Side-chain replacements in a nanobody designed against a Paenibacillus phage ABA sandwich domain-containing protein

The starting design is a 118-residue nanobody (VHH) modelled against a phage ABA sandwich domain-containing protein from Paenibacillus, of which the sequence below may be one domain. All structures and outcomes here come from calculation, and none has been measured in an experiment.

Target sequence: MNTADIYEKWERLNPQERDAWVATEVMGWRKVSRPGGGGGYVGWQDETGRVVAIENDCTMHTGPSDWFRPSRNIKSAWIIVEKSREWGGIEMGCFSSWNTVNTYDRASRPVQVTNDSAAEAICLAAIIARCSDICVE

Starting nanobody sequence: QVQLVESGGGLVQPGGSLRLSCVASGFTIRYYLMNWFRQAPGKEREFVAGVNGETGRTYYADSVKGRFTVSRDDAKNTVYLQMNSLKPEDTGVYYCKRVPLPNYRTLWGQGTQVTVSS

Folding the sequences together gives this model.
């Protein structure tokens, strides 16, 4: 999947689908259904089997910080920045009305994304970095 | 100056057709992803269709596949949306969007109204 294919897919997806794409392909998480207080939830499970984030919860008591919504929430997107230390990190430029994100793909080629949203820029750069030569739609 | 101008909207009966135009000024569409979005009253903008300006590849939302066709005319620097078999749920303001590339920002047109009703 080349960079243009990634942009085309990103544009077609709604915010929840974008967040799921990051969760699976950048974070390596698996979607799971878990019982919980008040009926249960849909969560993201890491490689150790722990549920580390919430996708959808029709019960109460989960706060915004428990949700993984990196395409629309900068705190969630920062989780990706921390994850990027595993592949050389992410650099950001934040300007008055736009953002740049720089990183490297699996072939050590430079990746740069510009977006009005810092959260979207982080997501797209990470997807390109992890998926540009390997992820097939 | 850099801008997108949509036109071709109007009132049409269910089952009818319309062709929207998006004329780009100040840049060449060949180098960008050019998308159509729509917004119904009280709802968020949603993706409709798009074209990769460099490769000419088109892509569509599931709700419009088989009914809508996006195309381009590089000589006129224009993207088109042919809308066939229109339904009341297609009603909304249709926007043309230039997808950002490195060092470029998102650009939206001002929109054109499409109303499908008897």
């Amino acid at each position: 999947m080349n960079t243009a294919d990634i942009y085309e897919k990103w544009e077609r997806l709604n915010p929840q689908e974008r967040d799921a794409w990051v969760a699976t392909e950048v974070m390596g998480w698996r979607k799971v259904s878990r019982p919980g207080g008040g009926g249960g939830y849909v969560g993201w499970q890491d490689e150790t089997g722990r549920v580390v984030a919430i996708e959808n919860d029709c019960t109460m008591h989960t706060g915004p910080s428990d949700w993984f919504r990196p395409s629309r929430n900068i705190k969630s997107a920062w989780i990706i920045v921390e994850k990027s230390r595993e592949w050389g990190g992410i650099e950001m430029g934040c300007f008055s009305s736009w953002n740049t994100v720089n990183t490297y793909d699996r072939a050590s080629r430079p990746v740069q994304v510009t977006n009005d949203s810092a959260a979207e820029a982080i997501c797209l750069a990470a997807i390109i970095a992890r998926c540009s030569d390997i992820c097939v739609e | 100056q850099v801008q997108l101008v949509e036109s071709g909207g109007g009132l049409v009966q269910p089952g009818g057709s319309l062709r929207l135009s998006c004329v780009a000024s100040g840049f060449t569409i060949r180098y960008y992803l050019m998308n159509w979005f729509r917004q119904a009253p009280g709802k968020e903008r949603e993706f409709v269709a798009g074209v990769n300006g460099e490769t000419g590849r088109t892509y569509y939302a599931d709700s419009v596949k088989g009914r809508f066709t996006v195309s381009r005319d590089d000589a006129k620097n224009t993207v088109y949306l042919q809308m066939n078999s229109l339904k009341p749920e297609d009603t909304g303001v249709y926007y043309c969007k230039r997808v950002p590339l490195p060092n470029y920002r998102t650009l939206w047109g001002q929109g054109t109204q499409v109303t499908v009703s008897s």

Residues are numbered sequentially along each chain, without an antibody numbering scheme. The nanobody sits against a target helix that presents Asp5, Tyr7, Glu8, Glu11 and Arg12. From CDR1, Leu33 packs against target Tyr7 and Glu8, and Asn35 hydrogen-bonds to Glu11. From CDR2, Asn52 hydrogen-bonds to target Glu8, Arg57 forms salt bridges with Asp5 and Glu8, and Tyr59 lies against Glu8 and Arg12. Framework Phe47 rests on target Glu11 and Arg12.

CDR3 meets target Glu11 through a salt bridge from Lys97 and packing from Val99, then reaches a neighboring patch of strand and loop. There Pro102 touches target Gln112, Asn103 makes a backbone hydrogen bond to Thr114, and Arg105 hydrogen-bonds to Ser97 and packs against Trp98. Each step makes one replacement in the nanobody and is compared with the parent sequence, the best design up to that point.

P102Q, in CDR3, is predicted to strengthen binding. The proline packs against target Gln112, whereas the glutamine makes a backbone hydrogen bond to target Thr114. Proline restricts the backbone and has no amide hydrogen, so removing it may let the loop fit the target strand more closely. The replacement is carried into the parent sequence.

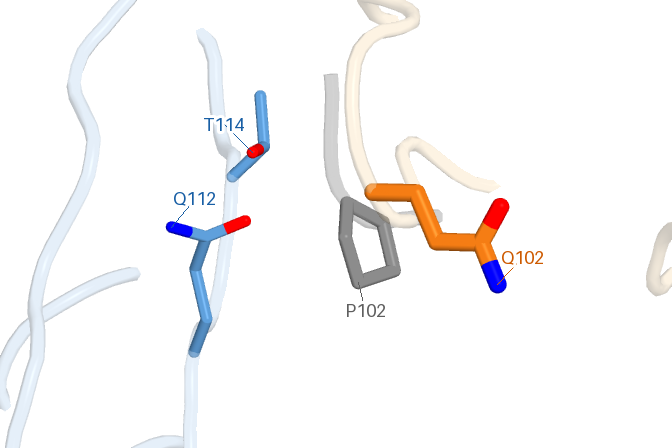
P102Q is shown near target Gln112 and Thr114, with the old side chain in gray, the new one in orange and target residues in blue. In every panel, a dashed line is a polar contact in that particular model; the description keeps to bonds found in a majority of the models.

With N52Y, in CDR2, predicted binding is much weaker. The hydrogen bond from Asn52 to target Glu8 gives way to a complex that cannot be modelled with confidence. A tyrosine ring is probably too bulky for a place where a short amide reaches the helix, and the parent sequence keeps Asn52.

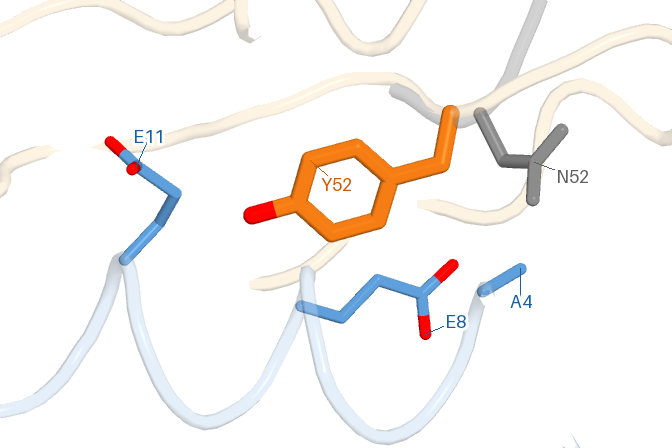
N52Y is shown with target Ala4, Glu8 and Glu11.

R105Q, in CDR3, is favored by the calculation. The arginine's hydrogen bond to target Ser97 is replaced by glutamine packing against Trp98 and Thr114, with a main-chain hydrogen bond joining residue 105 to Thr114. Elsewhere, nanobody Tyr104 gains contact with target Tyr7 and Trp10, and Phe37 with Glu11, while Leu101 leaves Tyr7. The shorter, neutral side chain appears to let CDR3 settle differently, so the benefit may be spread across the loop. The parent sequence now includes P102Q and R105Q.

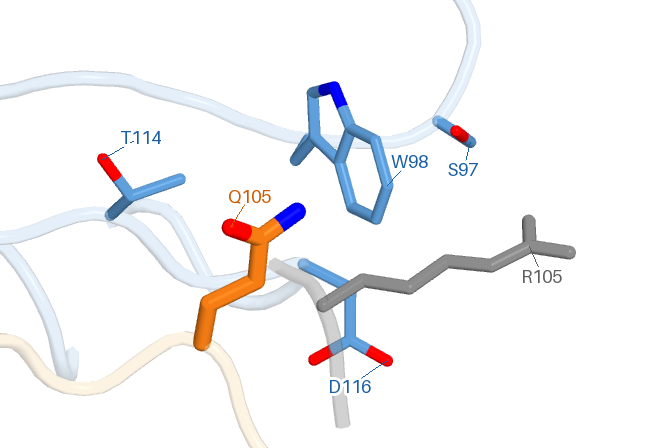
R105Q is shown with target Ser97, Trp98, Thr114 and Asp116.

V99I, also in CDR3, leaves predicted binding about the same. Valine packs against target Glu11, and isoleucine keeps this contact while also reaching Tyr7; nanobody Tyr104 additionally touches target Val113. There seems to be room for an extra methylene, but the added contacts bring no clear benefit, and Val99 stays.

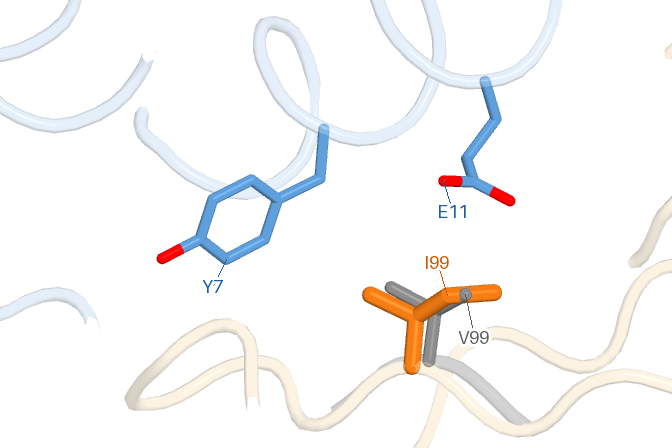
V99I is shown beside target Tyr7 and Glu11.

The R57P variant is expected to be a much weaker binder. In the parent sequence this CDR2 arginine forms a salt bridge with target Glu8, and with proline the model finds no reliable placement. Proline removes a positive charge facing an acidic surface and also constrains the backbone, effects that this step alone cannot separate. Arg57 is retained.

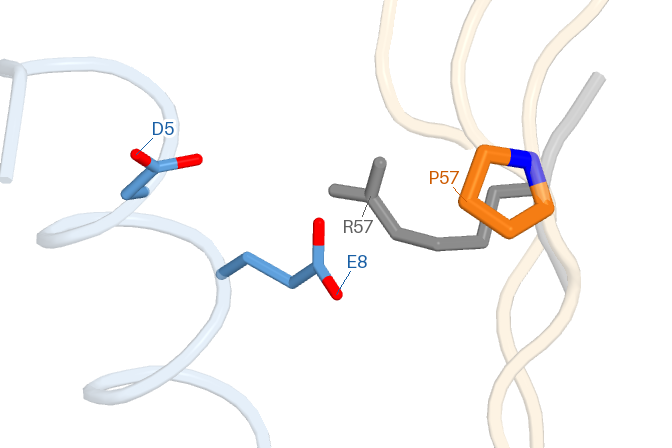
R57P is shown with target Asp5 and Glu8, the variant laid onto the pose of the earlier design.

Y104W, in CDR3, is strongly disfavored by the calculation. Tyr104 of the parent sequence packs among target Tyr7, Trp10, Glu11, Asn115 and Leu124, hydrogen-bonds to Glu11 and makes a backbone hydrogen bond to Asn115. The tryptophan variant has no dependable binding geometry. Its larger ring, which lacks the hydroxyl, may not fit the space that tyrosine occupies, and it is not adopted.

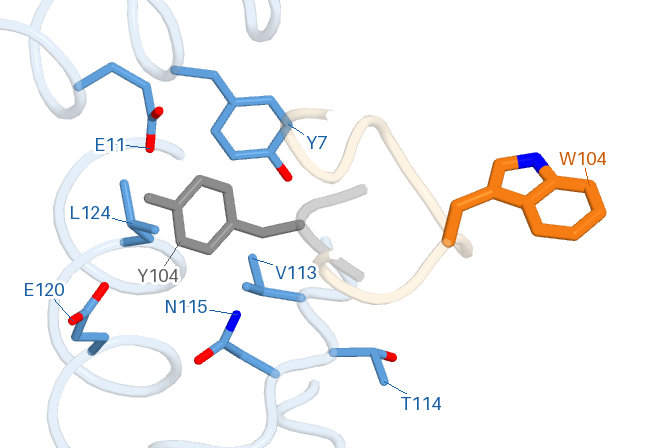
Y104W is laid onto the earlier pose, among target residues including Tyr7, Glu11, Asn115 and Leu124.

L33I, in CDR1, is predicted to weaken binding greatly. Leucine lies against target Tyr7 and Glu8, but with its isomer the position of the nanobody becomes uncertain. Isoleucine is just as hydrophobic and branches closer to the backbone, which suggests that the shape of the side chain matters at this spot on the helix. The parent sequence keeps Leu33.

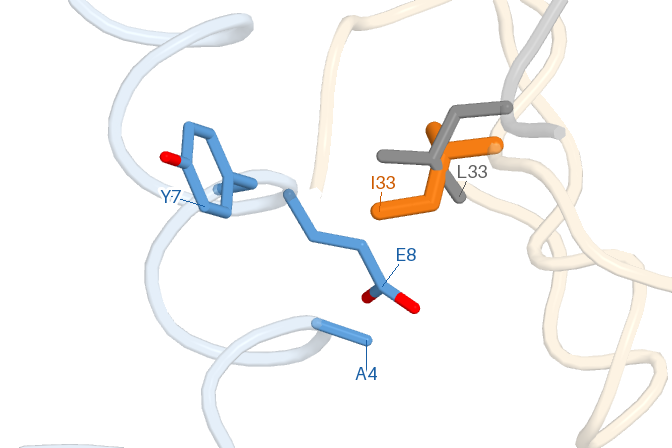
L33I is shown with target Ala4, Tyr7 and Glu8.

Predicted binding is much weaker with Y104F. Without the hydroxyl, the ring loses the tyrosine's packing and its hydrogen bond to target Glu11, and only grazes Thr114. Nanobody Gln105 also loses its packing and main-chain bond to Thr114. Other nanobody contacts return, Asn52 with target Glu8, Arg57 with Asp5 and Leu101 with Tyr7, without making up the difference. The hydroxyl probably helps hold an aromatic ring in this particular arrangement of CDR3, and the replacement is dropped.

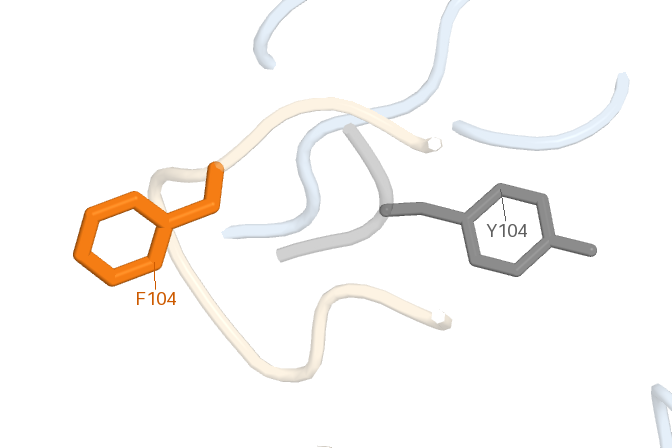
Y104F is shown with the old binder laid onto the new pose and no target residue close enough to be drawn.

The calculation strongly disfavors Q105V. Valine still packs against target Trp98 but loses the glutamine's packing and main-chain bond to Thr114. Nanobody Phe37 leaves target Glu11, while Asn52 gains its bond to Glu8 and Arg57 its bridge to Asp5. A short, beta-branched side chain may suit this part of the loop less well than a longer, flexible, polar one. Gln105 remains.

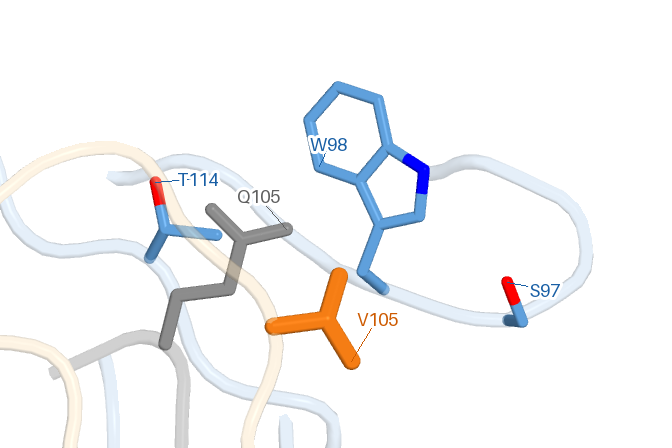
Q105V is shown with target Ser97, Trp98 and Thr114.

Y59R, in CDR2, gives what is expected to be a far weaker binder. The tyrosine packs against target Glu8 and Arg12, and the arginine variant cannot be placed with confidence. Although arginine could in principle pair with Glu8, it removes the aromatic ring and brings positive charge near target Arg12, either of which could be costly. Tyr59 is kept.

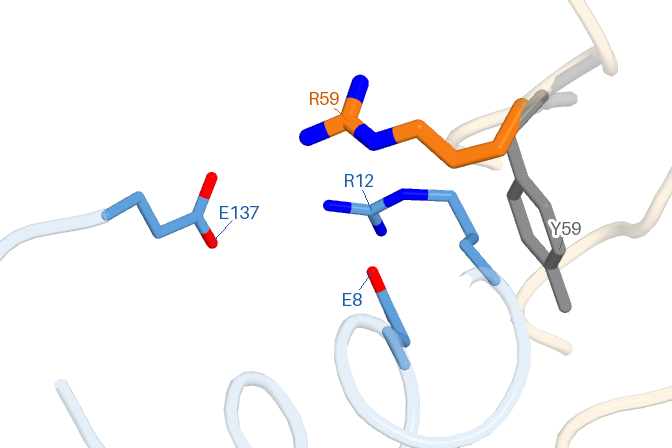
Y59R is shown with target Glu8, Arg12 and Glu137.

With Y104E, predicted binding is stronger. The pose shifts, and the glutamate gives up the tyrosine's packing and hydrogen bonds, only brushing target Trp98, Thr114 and Asp116. Nanobody Asn52 regains its bond to target Glu8, Arg57 regains its bridge to Asp5, and Pro100 comes to rest on Thr114. Meanwhile nanobody Phe37 and Lys97 lose packing against target Glu11, and Gln105 leaves Trp98.

The glutamate's own contacts do not explain the gain, and the restored CDR2 bonds also appear with Y104F and Q105V. One possibility is that a charged side chain is comfortable in solvent when it leaves the tyrosine's site, whereas a hydrophobic ring is not. Y104E joins P102Q and R105Q in the parent sequence.

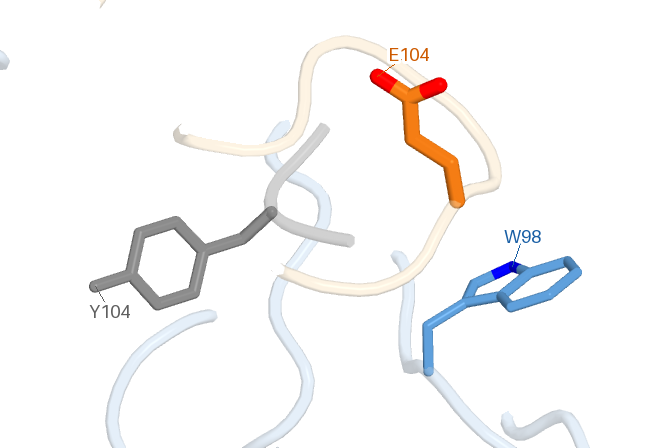
Y104E is shown near target Trp98, with the old binder laid onto the new pose.

V99F is predicted to weaken binding sharply. Val99 packs against target Glu11, and phenylalanine leaves the model without a trustworthy complex. Since isoleucine is tolerated in an earlier parent sequence, the likely limit is size, with room for a small aliphatic group but not for a ring. Val99 is retained.

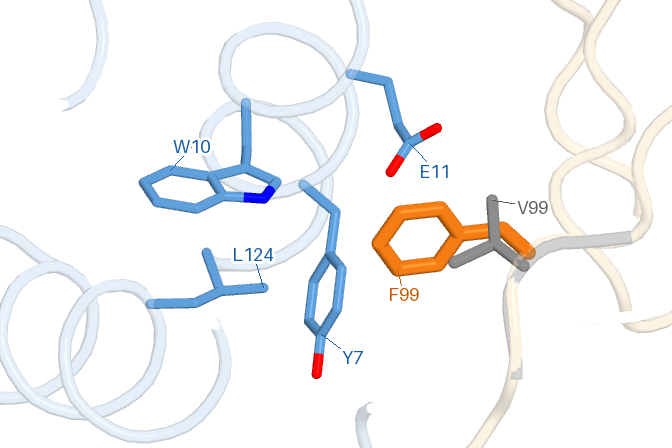
V99F is laid onto the earlier pose, with target Tyr7, Trp10, Glu11 and Leu124.

T106E, in CDR3, is heavily disfavored by the calculation. Thr106 hydrogen-bonds to target Asp116 through both backbone and side chain, and no reliable pose emerges with glutamate. The replacement exchanges a hydroxyl donor for a carboxylate that would be expected to repel the aspartate. The parent sequence keeps Thr106.

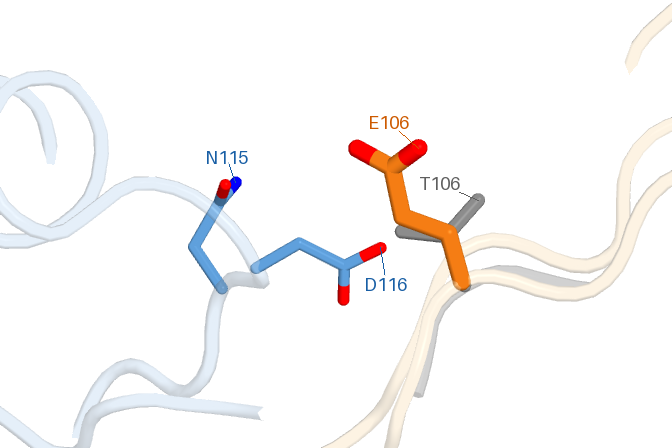
T106E is laid onto the earlier pose, beside target Asn115 and Asp116.

Predicted binding is far weaker with R57L. Arginine bridges to target Asp5 and Glu8, whereas leucine holds no consistent contact with the target. Leucine does not impose proline's backbone constraint, so the two results together point to loss of the long, positively charged side chain as the shared cause. Arg57 stays.

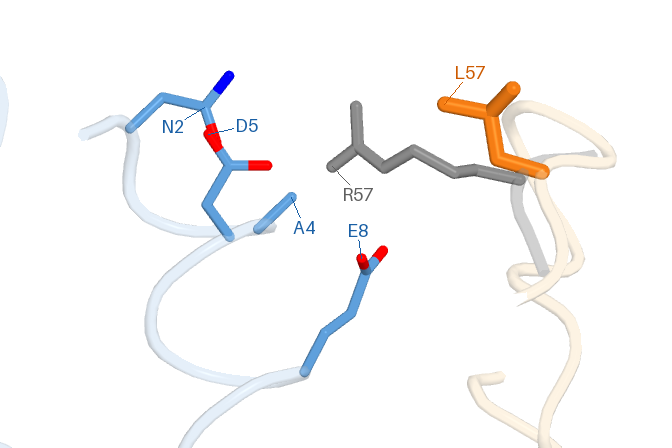
R57L is shown with target Asn2, Ala4, Asp5 and Glu8.

L101T, in CDR3, makes essentially no difference to predicted binding. Both leucine and threonine have only marginal contact with target Thr114. The position appears peripheral in this pose, which would explain its tolerance of a smaller, polar residue. The parent sequence retains Leu101.

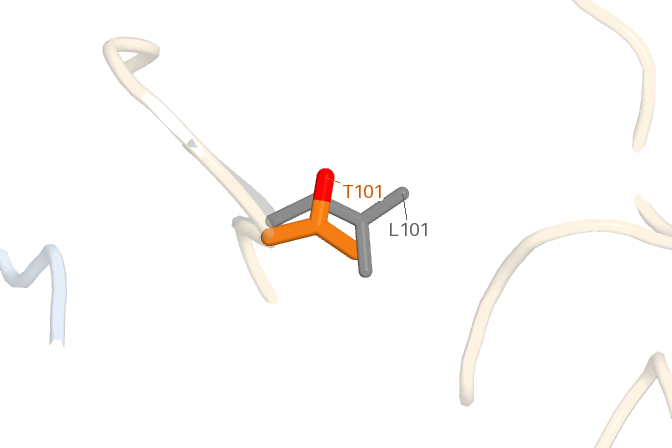
L101T is shown with no target residue near enough to be drawn.

Y59K is expected to produce a much weaker binder. The tyrosine's packing against target Glu8 and Arg12 again gives way to an uncertain complex. Lysine and arginine both replace a flat ring with a flexible cation, so the results are consistent with a need for the ring, repulsion by target Arg12, or both. The replacement is not kept.

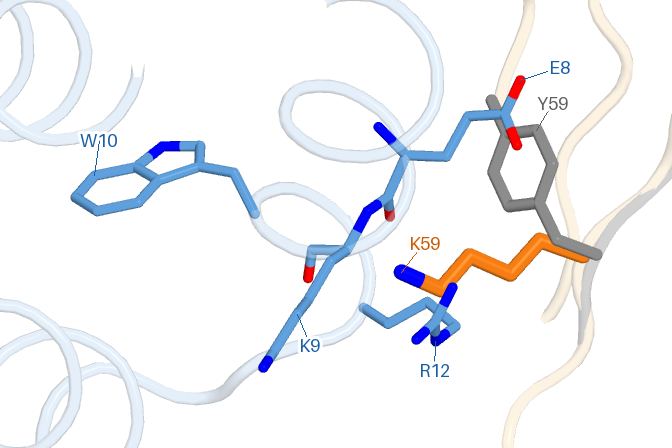
Y59K is laid onto the earlier pose, with target Glu8, Lys9, Trp10 and Arg12.

The best design overall carries P102Q, Y104E and R105Q, all in CDR3. Its interface is modelled with confidence, and it is predicted to bind much more strongly than the starting design.

Final nanobody sequence: QVQLVESGGGLVQPGGSLRLSCVASGFTIRYYLMNWFRQAPGKEREFVAGVNGETGRTYYADSVKGRFTVSRDDAKNTVYLQMNSLKPEDTGVYYCKRVPLQNEQTLWGQGTQVTVSS

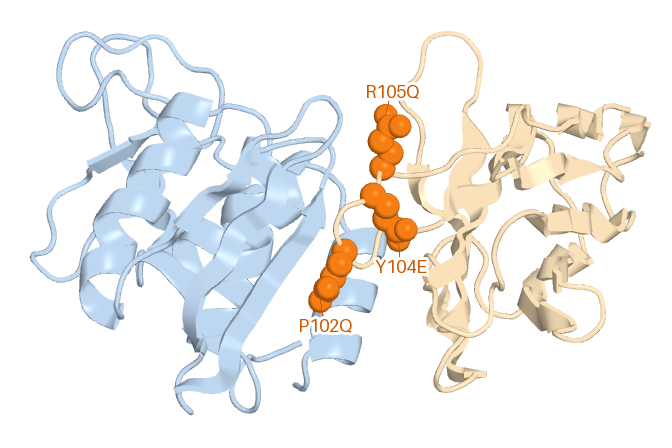
The whole final complex is shown with the target in pale blue, the binder in pale orange and the side chains that differ from the start as orange spheres.

Against the target helix, the predictions favor keeping the starting chemistry. Nanobody position 57 needs a long, positive side chain for target Asp5 and Glu8, position 52 a small hydrogen-bonding one for Glu8, and position 59 a ring such as tyrosine against Glu8 and Arg12. Leucine suits position 33, beside target Tyr7, and valine or isoleucine suits position 99. Nanobody Asn35, Phe47 and Lys97 surround target Glu11 in both the starting and final designs, although none is tested by replacement.

Against the strand and loops, the predictions favor polar residues in CDR3: glutamine at 102 and 105, glutamate at 104, and threonine at 106 for target Asp116. In the final pose, nanobody Pro100 packs against target Thr114, Asn103 makes a backbone bond to Thr114 and touches Trp98, and Gln105 rests on Ser97. Gln102 and Glu104 have little direct contact and may act through the shape of the loop. The calculation disfavors large rings at nanobody positions 52 and 99, beta-branching at 33 and 105, proline or leucine at 57, positive charge at 59, phenylalanine or tryptophan at 104, and negative charge at 106.